Researcher: The target is an IPExxxVDY family protein from Flavobacteriales, possibly a single domain of it.

Target sequence: MPKHVLLSNELEDKGKIIAIHCALELFDLAYKINSSLNLRLYRCDLDISFKKNKEKYMVYKNSESEKGLSVWLYSNSFIDSNLNKTSQLLFSEEAVERSLMPEFPKVDYLLKLIGEEKFLKPFLKSISLINEVSSCYLVQENKIKSKNNLIFD

Starting minibinder sequence: MSKNLKLLKAKKVGDRIYFFYYDKKLKLIVVFERDKNGNMEYLHSRTIEETEKLMKKQGIDVKLEI

Predicted structure:
């Protein structure tokens, strides 16, 4: 068998991306995922930062590769509340909404799963059984354009 | 709120409050944090020993009993 090769200059990510539509706050969803799937996700000390830390997206990840699974759970939405630089537009306090994966702006949360293929279907089913999750699905690889945004140490 | 959670301790550290629950189903300590604005954060679910060790690294000395 050929040896597997790490591409040091490409942060290539082999994970599957699951989109989650859920009205819960991320903290509540993360707890329910742990409870329902018997995982040990924890809140990462650092957020994913973008454009000099103006955008921040919360991250949960498992503390270890439990049963060969690596899991990351991300907020996809960031609300950039009003800025001083254009304070002349006070009533246009449009919260500028930004997304971690801009090609999926309506998705509430993203989950990256790395592991054996046999775990994917049971994983999706378990998440979908959480009452507060309105839908979850595997994102098609050919529609992903911002996967590098999900790279988290 | 989950029926499996038993509050063991709430500890104020500066302007944040840490809540330590025991989850009877998972048999783990569930830690939430409330910030100064009342926003809640779920931190992690770990064993007692792991929880005490992690909080100590953050300068928070806590002893938990189920």
């Amino acid at each position: 068998m050929p040896k597997h090769v790490l591409l040091s200059n490409e942060l290539e990510d082999k994970g599957k991306i699951i989109a989650i539509h859920c009205a819960l706050e991320l903290f509540d969803l993360a707890y329910k995922i742990n409870s329902s799937l018997n995982l040990r996700l924890y809140r990462c000390d650092l957020d994913i930062s973008f454009k000099k830390n103006k955008e921040k997206y919360m991250v949960y990840k498992n503390s270890e590769s439990e049963k060969g699974l690596s899991v990351w759970l991300y907020s996809n939405s960031f609300i950039d509340s009003n800025l001083n630089k254009t304070s002349q537009l006070l009533f246009s306090e449009e919260a500028v909404e930004r997304s971690l994966m801009p090609e999926f702006p309506k998705v509430d949360y993203l989950l990256k799963l790395i592991g054996e293929e046999k775990f994917l279907k049971p994983f999706l089913k378990s998440i979908s059984l959480i009452n507060e999750v309105s839908s979850c699905y595997l994102v098609q690889e050919n529609k992903i354009k911002s996967k590098n945004n999900l790279i988290f140490d | 709120m989950s029926k499996n959670l038993k509050l063991l301790k709430a500890k104020k550290v500066g302007d944040r409050i840490y809540f330590f629950y025991y989850d009877k189903k998972l048999k783990l300590i569930v830690v939430f944090e409330r910030d100064k604005n009342g926003n809640m954060e779920y931190l992690h679910s770990r064993t007692i020993e792991e929880t005490e060790k992690l909080m100590k690294k953050q300068g928070i000395d806590v002893k938990l009993e189920i």

Modeller: All structures and binding outcomes here are computed predictions, not experimental measurements.

Researcher: The first round changes the binder with L43M. Is that better, worse or a tie?

Modeller: Worse, by prediction. Neither leucine nor the more flexible methionine at this position in the binder's fourth strand gives a reliable bound pose, so contacts cannot explain why. The starting design remains the parent sequence, the best so far.

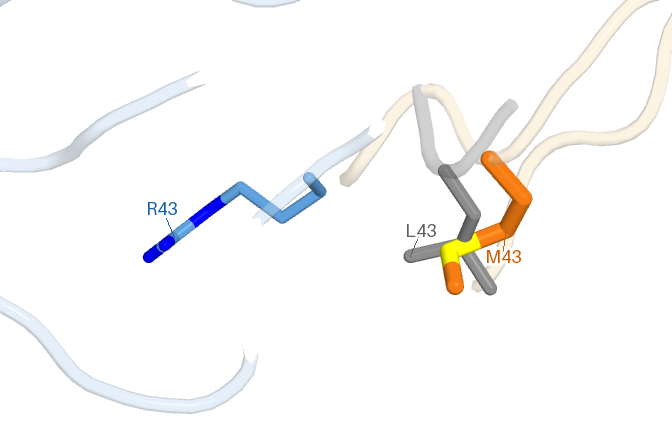
L43M near target Arg43, with the old side chain gray, the new one orange and target residues blue. Each close-up shows one of several predicted models, with close polar atoms joined by dashes; some don't hold up in repeat predictions, and the text doesn't count them.

Researcher: Does H44I, next door, give a stronger binder, a weaker one or no change?

Modeller: A weaker one is predicted. Isoleucine usually suits a strand, but the binder's placement is uncertain with either residue, leaving no contacts to interpret. The parent sequence stays.

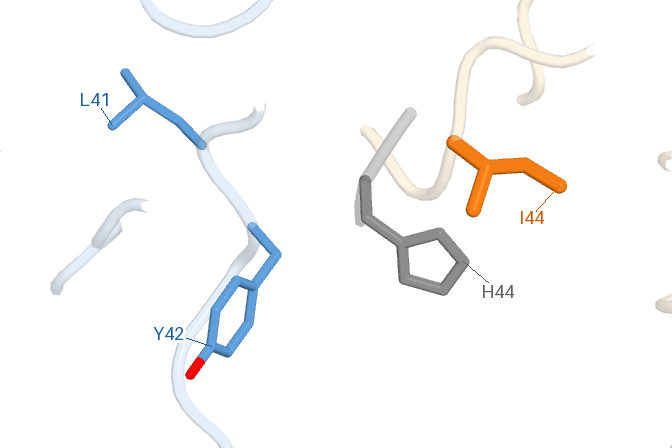
H44I with target Leu41 and Tyr42.

Researcher: What is the verdict on K11V, E41D and H44G together?

Modeller: Much tighter predicted binding, and this becomes the parent sequence. A well-defined pose now appears. On the fourth strand, binder Asp41 packs against target Arg43, forms a salt bridge with it and hydrogen-bonds to target Tyr60. Binder Gly44 grazes target Leu41 and Tyr42, while Val11, on the first strand, makes no lasting contact. A shorter acid and the removal of a side chain may let the strand approach closely, but no change can take the credit alone.

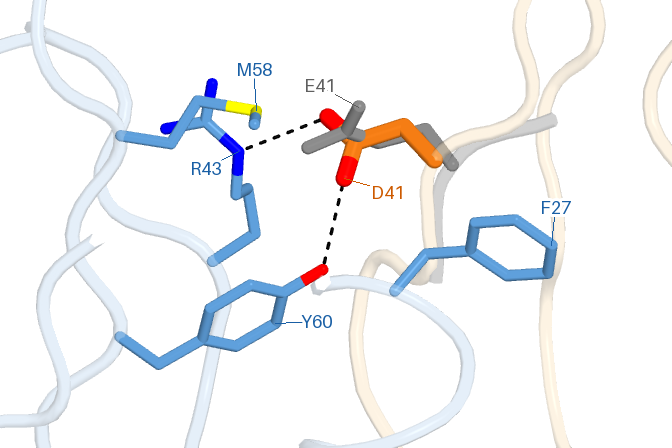
E41D with target Phe27, Arg43, Met58 and Tyr60.

Researcher: Do G44I, R46P and I66E improve binding?

Modeller: No, predicted binding is far worse, so they are dropped. The pose becomes unreliable. Isoleucine may crowd the spot where Gly44 skims the target. Proline removes the arginine that rests on target Tyr42 and may distort the strand. Binder Ile66, at the chain's end, has no steady contact to lose. The effects cannot be separated.

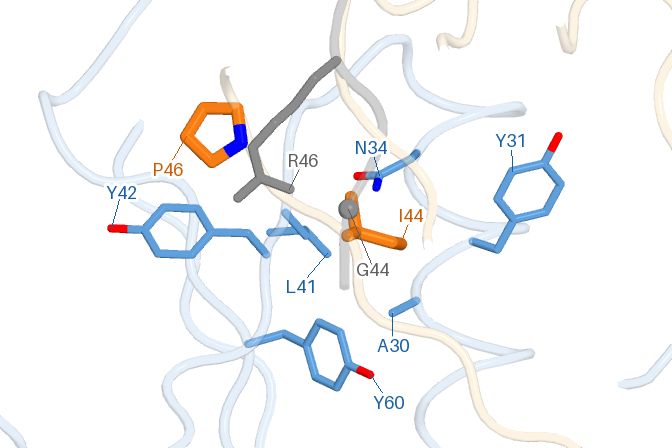
G44I and R46P with target Tyr31, Leu41 and Tyr42.

Researcher: Would L43M be an upgrade on the current parent sequence?

Modeller: No, a large predicted downgrade, and leucine stays. Binder Leu43 makes a backbone-to-backbone hydrogen bond with target Arg43, whereas methionine only brushes target Tyr42 and Arg43. Either residue could form that bond, so leucine probably helps indirectly, by holding the strand in position.

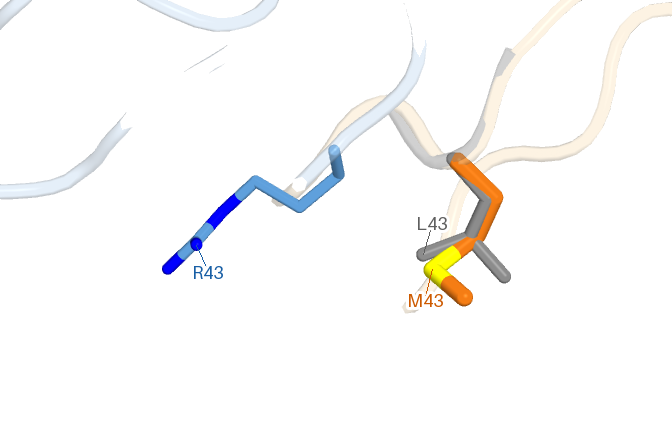
L43M with target Arg43.

Researcher: How would you tag L5I, D23N and S45G together?

Modeller: Far worse in the prediction, so none is kept. On the first two strands, binder Ile5 still packs on target Tyr31 and Asn23 still hydrogen-bonds to it. Gly45 trades serine's faint contacts for a backbone hydrogen bond to target Arg40, while binder Leu26 loses its packing on target Ser35. These shifts explain little of so large a drop, though a second consecutive glycine may loosen the fourth strand.

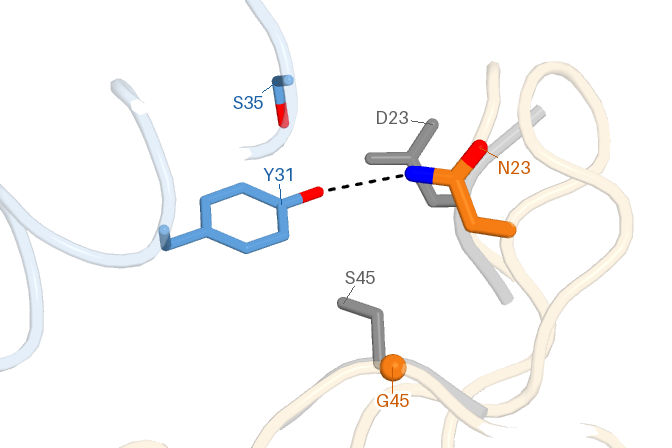
S45G and D23N with target Tyr31 and Ser35.

Researcher: Where does M40D fall: stronger, weaker or unchanged?

Modeller: Much weaker, as modelled, so methionine stays. Both side chains sit against target Phe27 from the fourth strand. Methionine offers that ring a pliable, nonpolar surface, while aspartate probably pays a price for shedding water beside it.

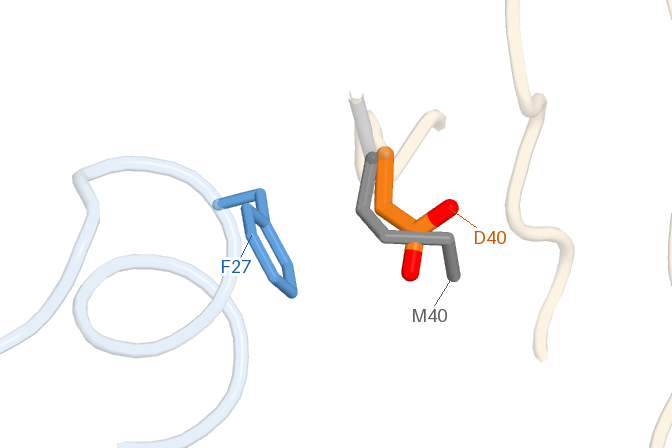
M40D with target Phe27.

Researcher: With Y42R, is binding tighter, looser or the same?

Modeller: Far looser, by prediction, and the change is discarded. Binder Tyr42 packs against target Phe27, Ala30, Tyr31 and Tyr60. It also hydrogen-bonds to target Asn34 and, through its backbone, to Tyr60. With arginine, no dependable pose remains. A flexible, charged chain presumably cannot replace a ring that fills this largely aromatic site.

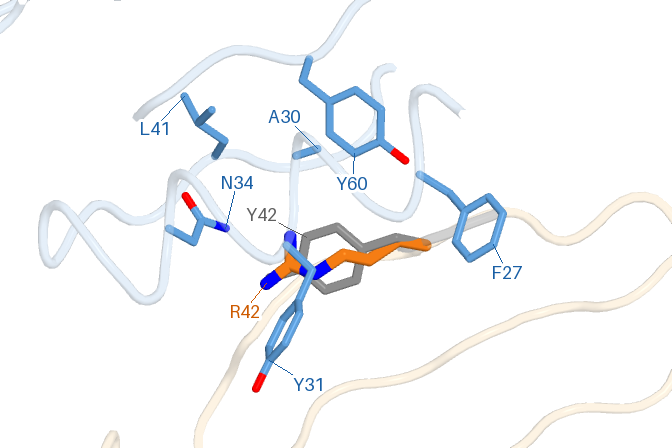
Y42R laid onto the earlier design's pose, with target Phe27, Ala30, Tyr31, Asn34 and Tyr60.

Researcher: Does L28K help?

Modeller: No, predicted binding falls sharply, and leucine stays. Binder Leu28, on the third strand, only lightly touches target Arg40, yet lysine leaves the pose uncertain. Repulsion between the positive charges is plausible, as is disruption of the binder's own packing.

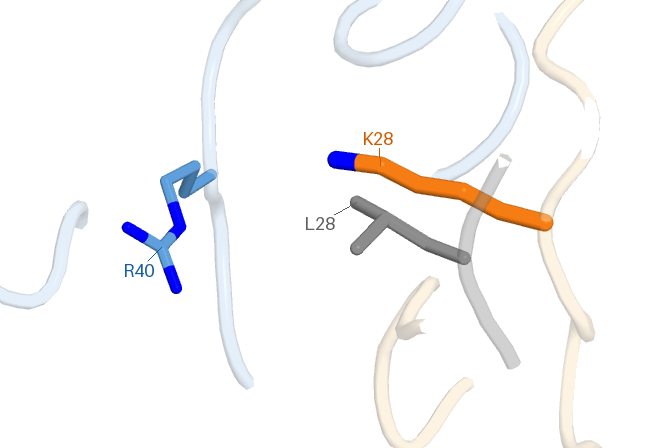
L28K with target Arg40.

Researcher: Suppose we swap in L26E. Is that an upgrade?

Modeller: No, a predicted downgrade, so the parent sequence holds. Binder Leu26 sits in a loop and packs on target Ser35. Glutamate makes only glancing contact with target Ser35 and Asn38, which suggests that this spot favors uncharged packing.

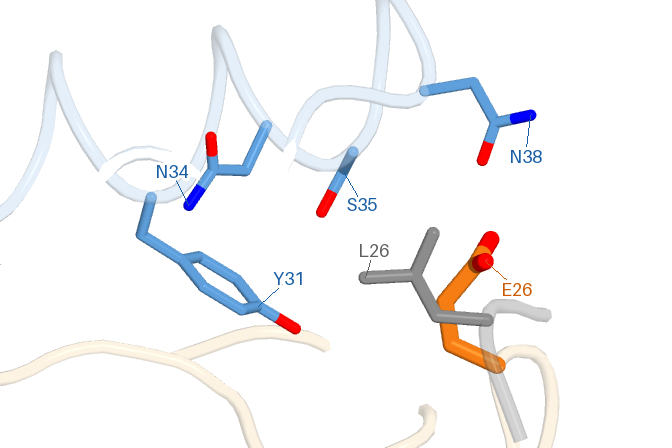
L26E with target Tyr31, Asn34, Ser35 and Asn38.

Researcher: Is D41N better, worse or a tie?

Modeller: Far worse, as computed, so aspartate stays. Asparagine still packs on target Arg43 and hydrogen-bonds to it, but the salt bridge and the bond to target Tyr60 disappear. Binder Leu43 loses its backbone bond, and binder Arg46 leaves target Tyr42. New packing of binder Tyr42 on target Asn34 does not compensate. Since asparagine is nearly the same size, the negative charge seems to help secure the whole strand.

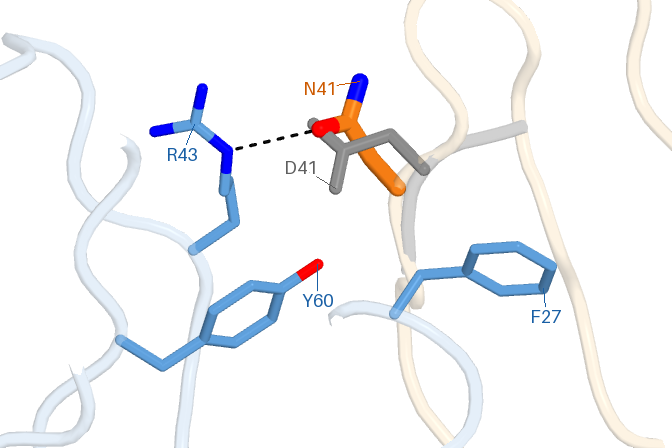
D41N with target Phe27, Arg43 and Tyr60.

Researcher: Do L26E, S45A and R46V make a stronger binder, a weaker one or neither?

Modeller: A much weaker one is predicted, with no trustworthy pose, and they are dropped. In the parent sequence, Leu26 packs on target Ser35, Ser45 skims target Tyr31, Arg40 and Tyr42, and Arg46 lies against target Tyr42. L26E is unfavorable alone, and valine may lack arginine's reach, but each change's share is unknown.

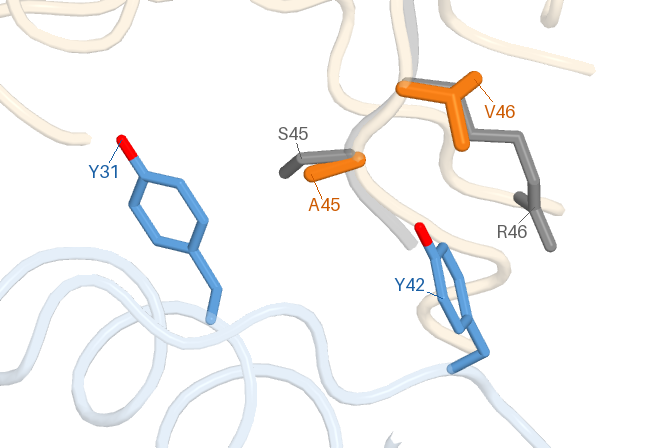
S45A and R46V laid onto the earlier design's pose, with target Tyr31 and Tyr42.

Researcher: What is your verdict on D23R, L43R and R46F?

Modeller: Far looser predicted binding, so none carries forward. No clear pose survives. The replaced residues supply Asp23's hydrogen bond to target Tyr31, Leu43's backbone bond to target Arg43 and Arg46's packing on target Tyr42. Two new arginines may be unwelcome near the target's Arg40 and Arg43, though the cause is not isolated.

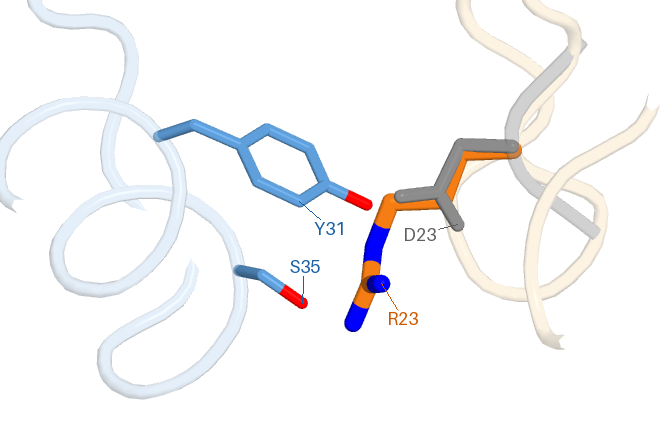
D23R laid onto the earlier design's pose, with target Tyr31 and Ser35.

Researcher: Does the binder bind better with Y21F, G44F and R46A?

Modeller: No, it is predicted to bind far worse, without a settled pose, and the parent sequence stands. Binder Tyr21, on the second strand, has no regular target contact. Phenylalanine may not fit where Gly44 passes target Leu41 and Tyr42, and alanine gives up Arg46's long packing surface. Any of the three could contribute.

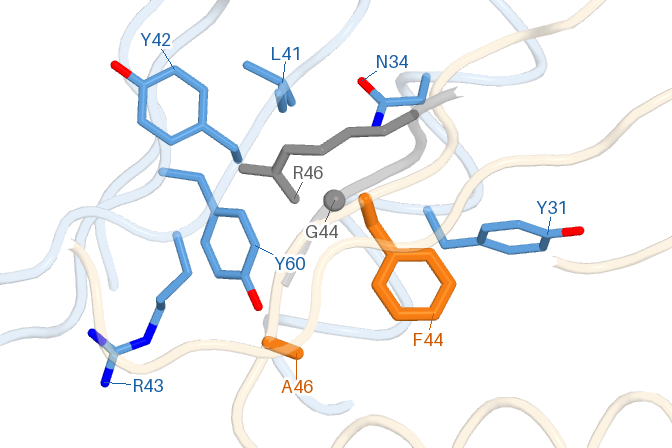
G44F and R46A with target Leu41, Tyr42 and Arg43.

Researcher: Would L26M count as an upgrade?

Modeller: Yes, a predicted upgrade, and it joins the parent sequence. Where leucine packs on target Ser35 alone, methionine reaches Tyr31, Asn34 and Ser35. Its longer, unbranched chain seems to follow the target helix without bringing the charge that glutamate does.

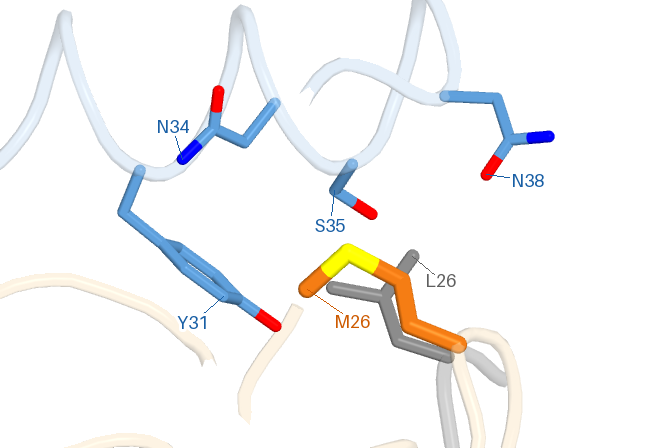
L26M with target Tyr31, Asn34, Ser35 and Asn38.

Researcher: Which tag does V30A get: better, worse or tie?

Modeller: Better, by prediction, so it enters the parent sequence. Binder Val30, on the third strand, packs on target Tyr31, which alanine scarcely touches. Binder Phe32 now packs on that tyrosine, while Met26 loses its packing there. The smaller side chain may allow the two aromatic rings to meet.

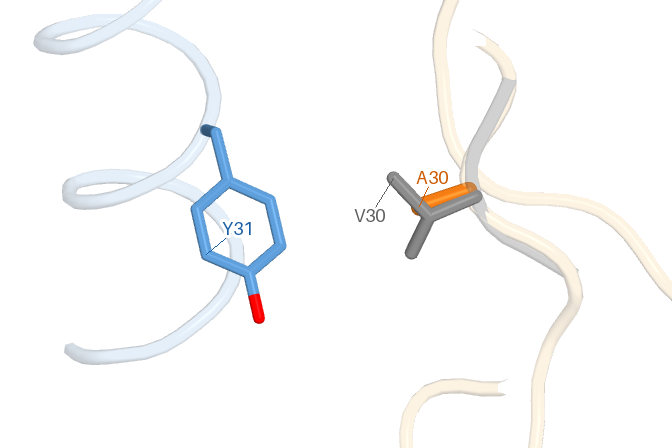
V30A with target Tyr31.

Researcher: Which bin do L28V, F32K and D41E go in?

Modeller: A much weaker binder, as predicted, and they are not kept. The pose is again uncertain. Valine shortens Leu28, which now packs on target Arg40. Lysine removes Phe32's ring from target Phe27 and Tyr31. Glutamate keeps Asp41's charge, but its extra length may misalign the bonds to target Arg43 and Tyr60. No single change can be blamed.

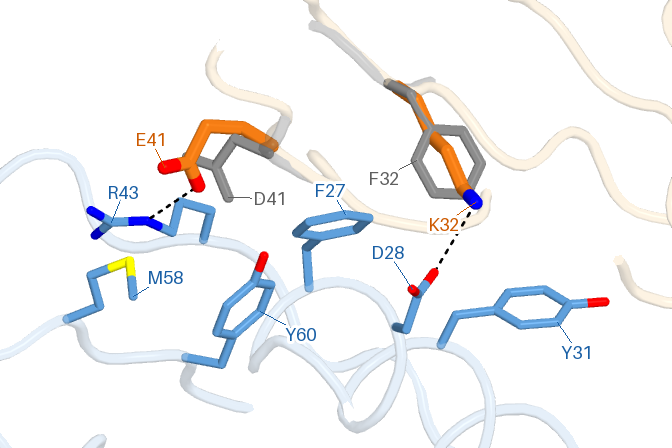
D41E and F32K with target Phe27, Tyr31, Arg43 and Tyr60.

Researcher: Which design is best overall?

Modeller: The one carrying K11V, L26M, V30A, E41D and H44G. It has a confidently modelled interface and far better predicted binding than the start.

Final sequence: MSKNLKLLKAVKVGDRIYFFYYDKKMKLIAVFERDKNGNMDYLGSRTIEETEKLMKKQGIDVKLEI

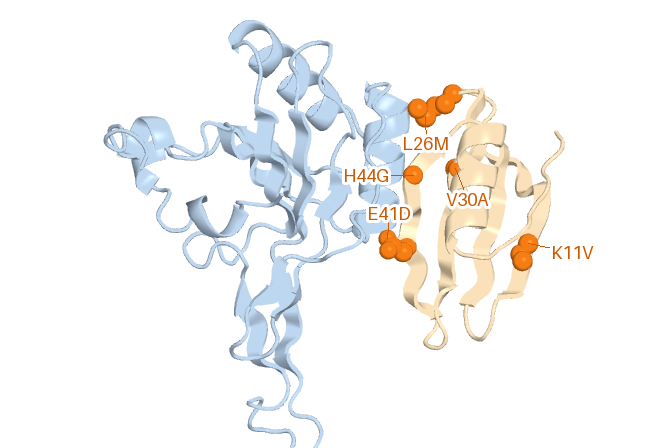
The final complex, with the target pale blue, the binder pale orange and side chains that differ from the start as orange spheres.

Researcher: What does this target want from a binder?

Modeller: The predictions favor aromatic and nonpolar cover for target Phe27 and Tyr31. Binder Tyr42 is central, supported by Met40, Phe32 and Leu5, with a small alanine at 30. Binder Ser2 and Asp23 also meet Tyr31, the aspartate through a hydrogen bond.

They also favor a close-fitting fourth strand, with Asp41 pairing its charge with target Arg43, Leu43 making the backbone bond and Arg46 lying on target Tyr42. Glycine looks suitable at 44, though it never appears as a lone change.

At the edges, binder Met26 packs on target Asn34 and Ser35, and Lys25 hydrogen-bonds to the Ser35 backbone. Target Arg40 receives packing from binder Leu28 and a salt bridge from Glu50.

The predictions argue against charged replacements at binder positions 26, 28, 40 and 42, a neutral amide at 41, methionine at 43 and, less certainly, bulk at 44.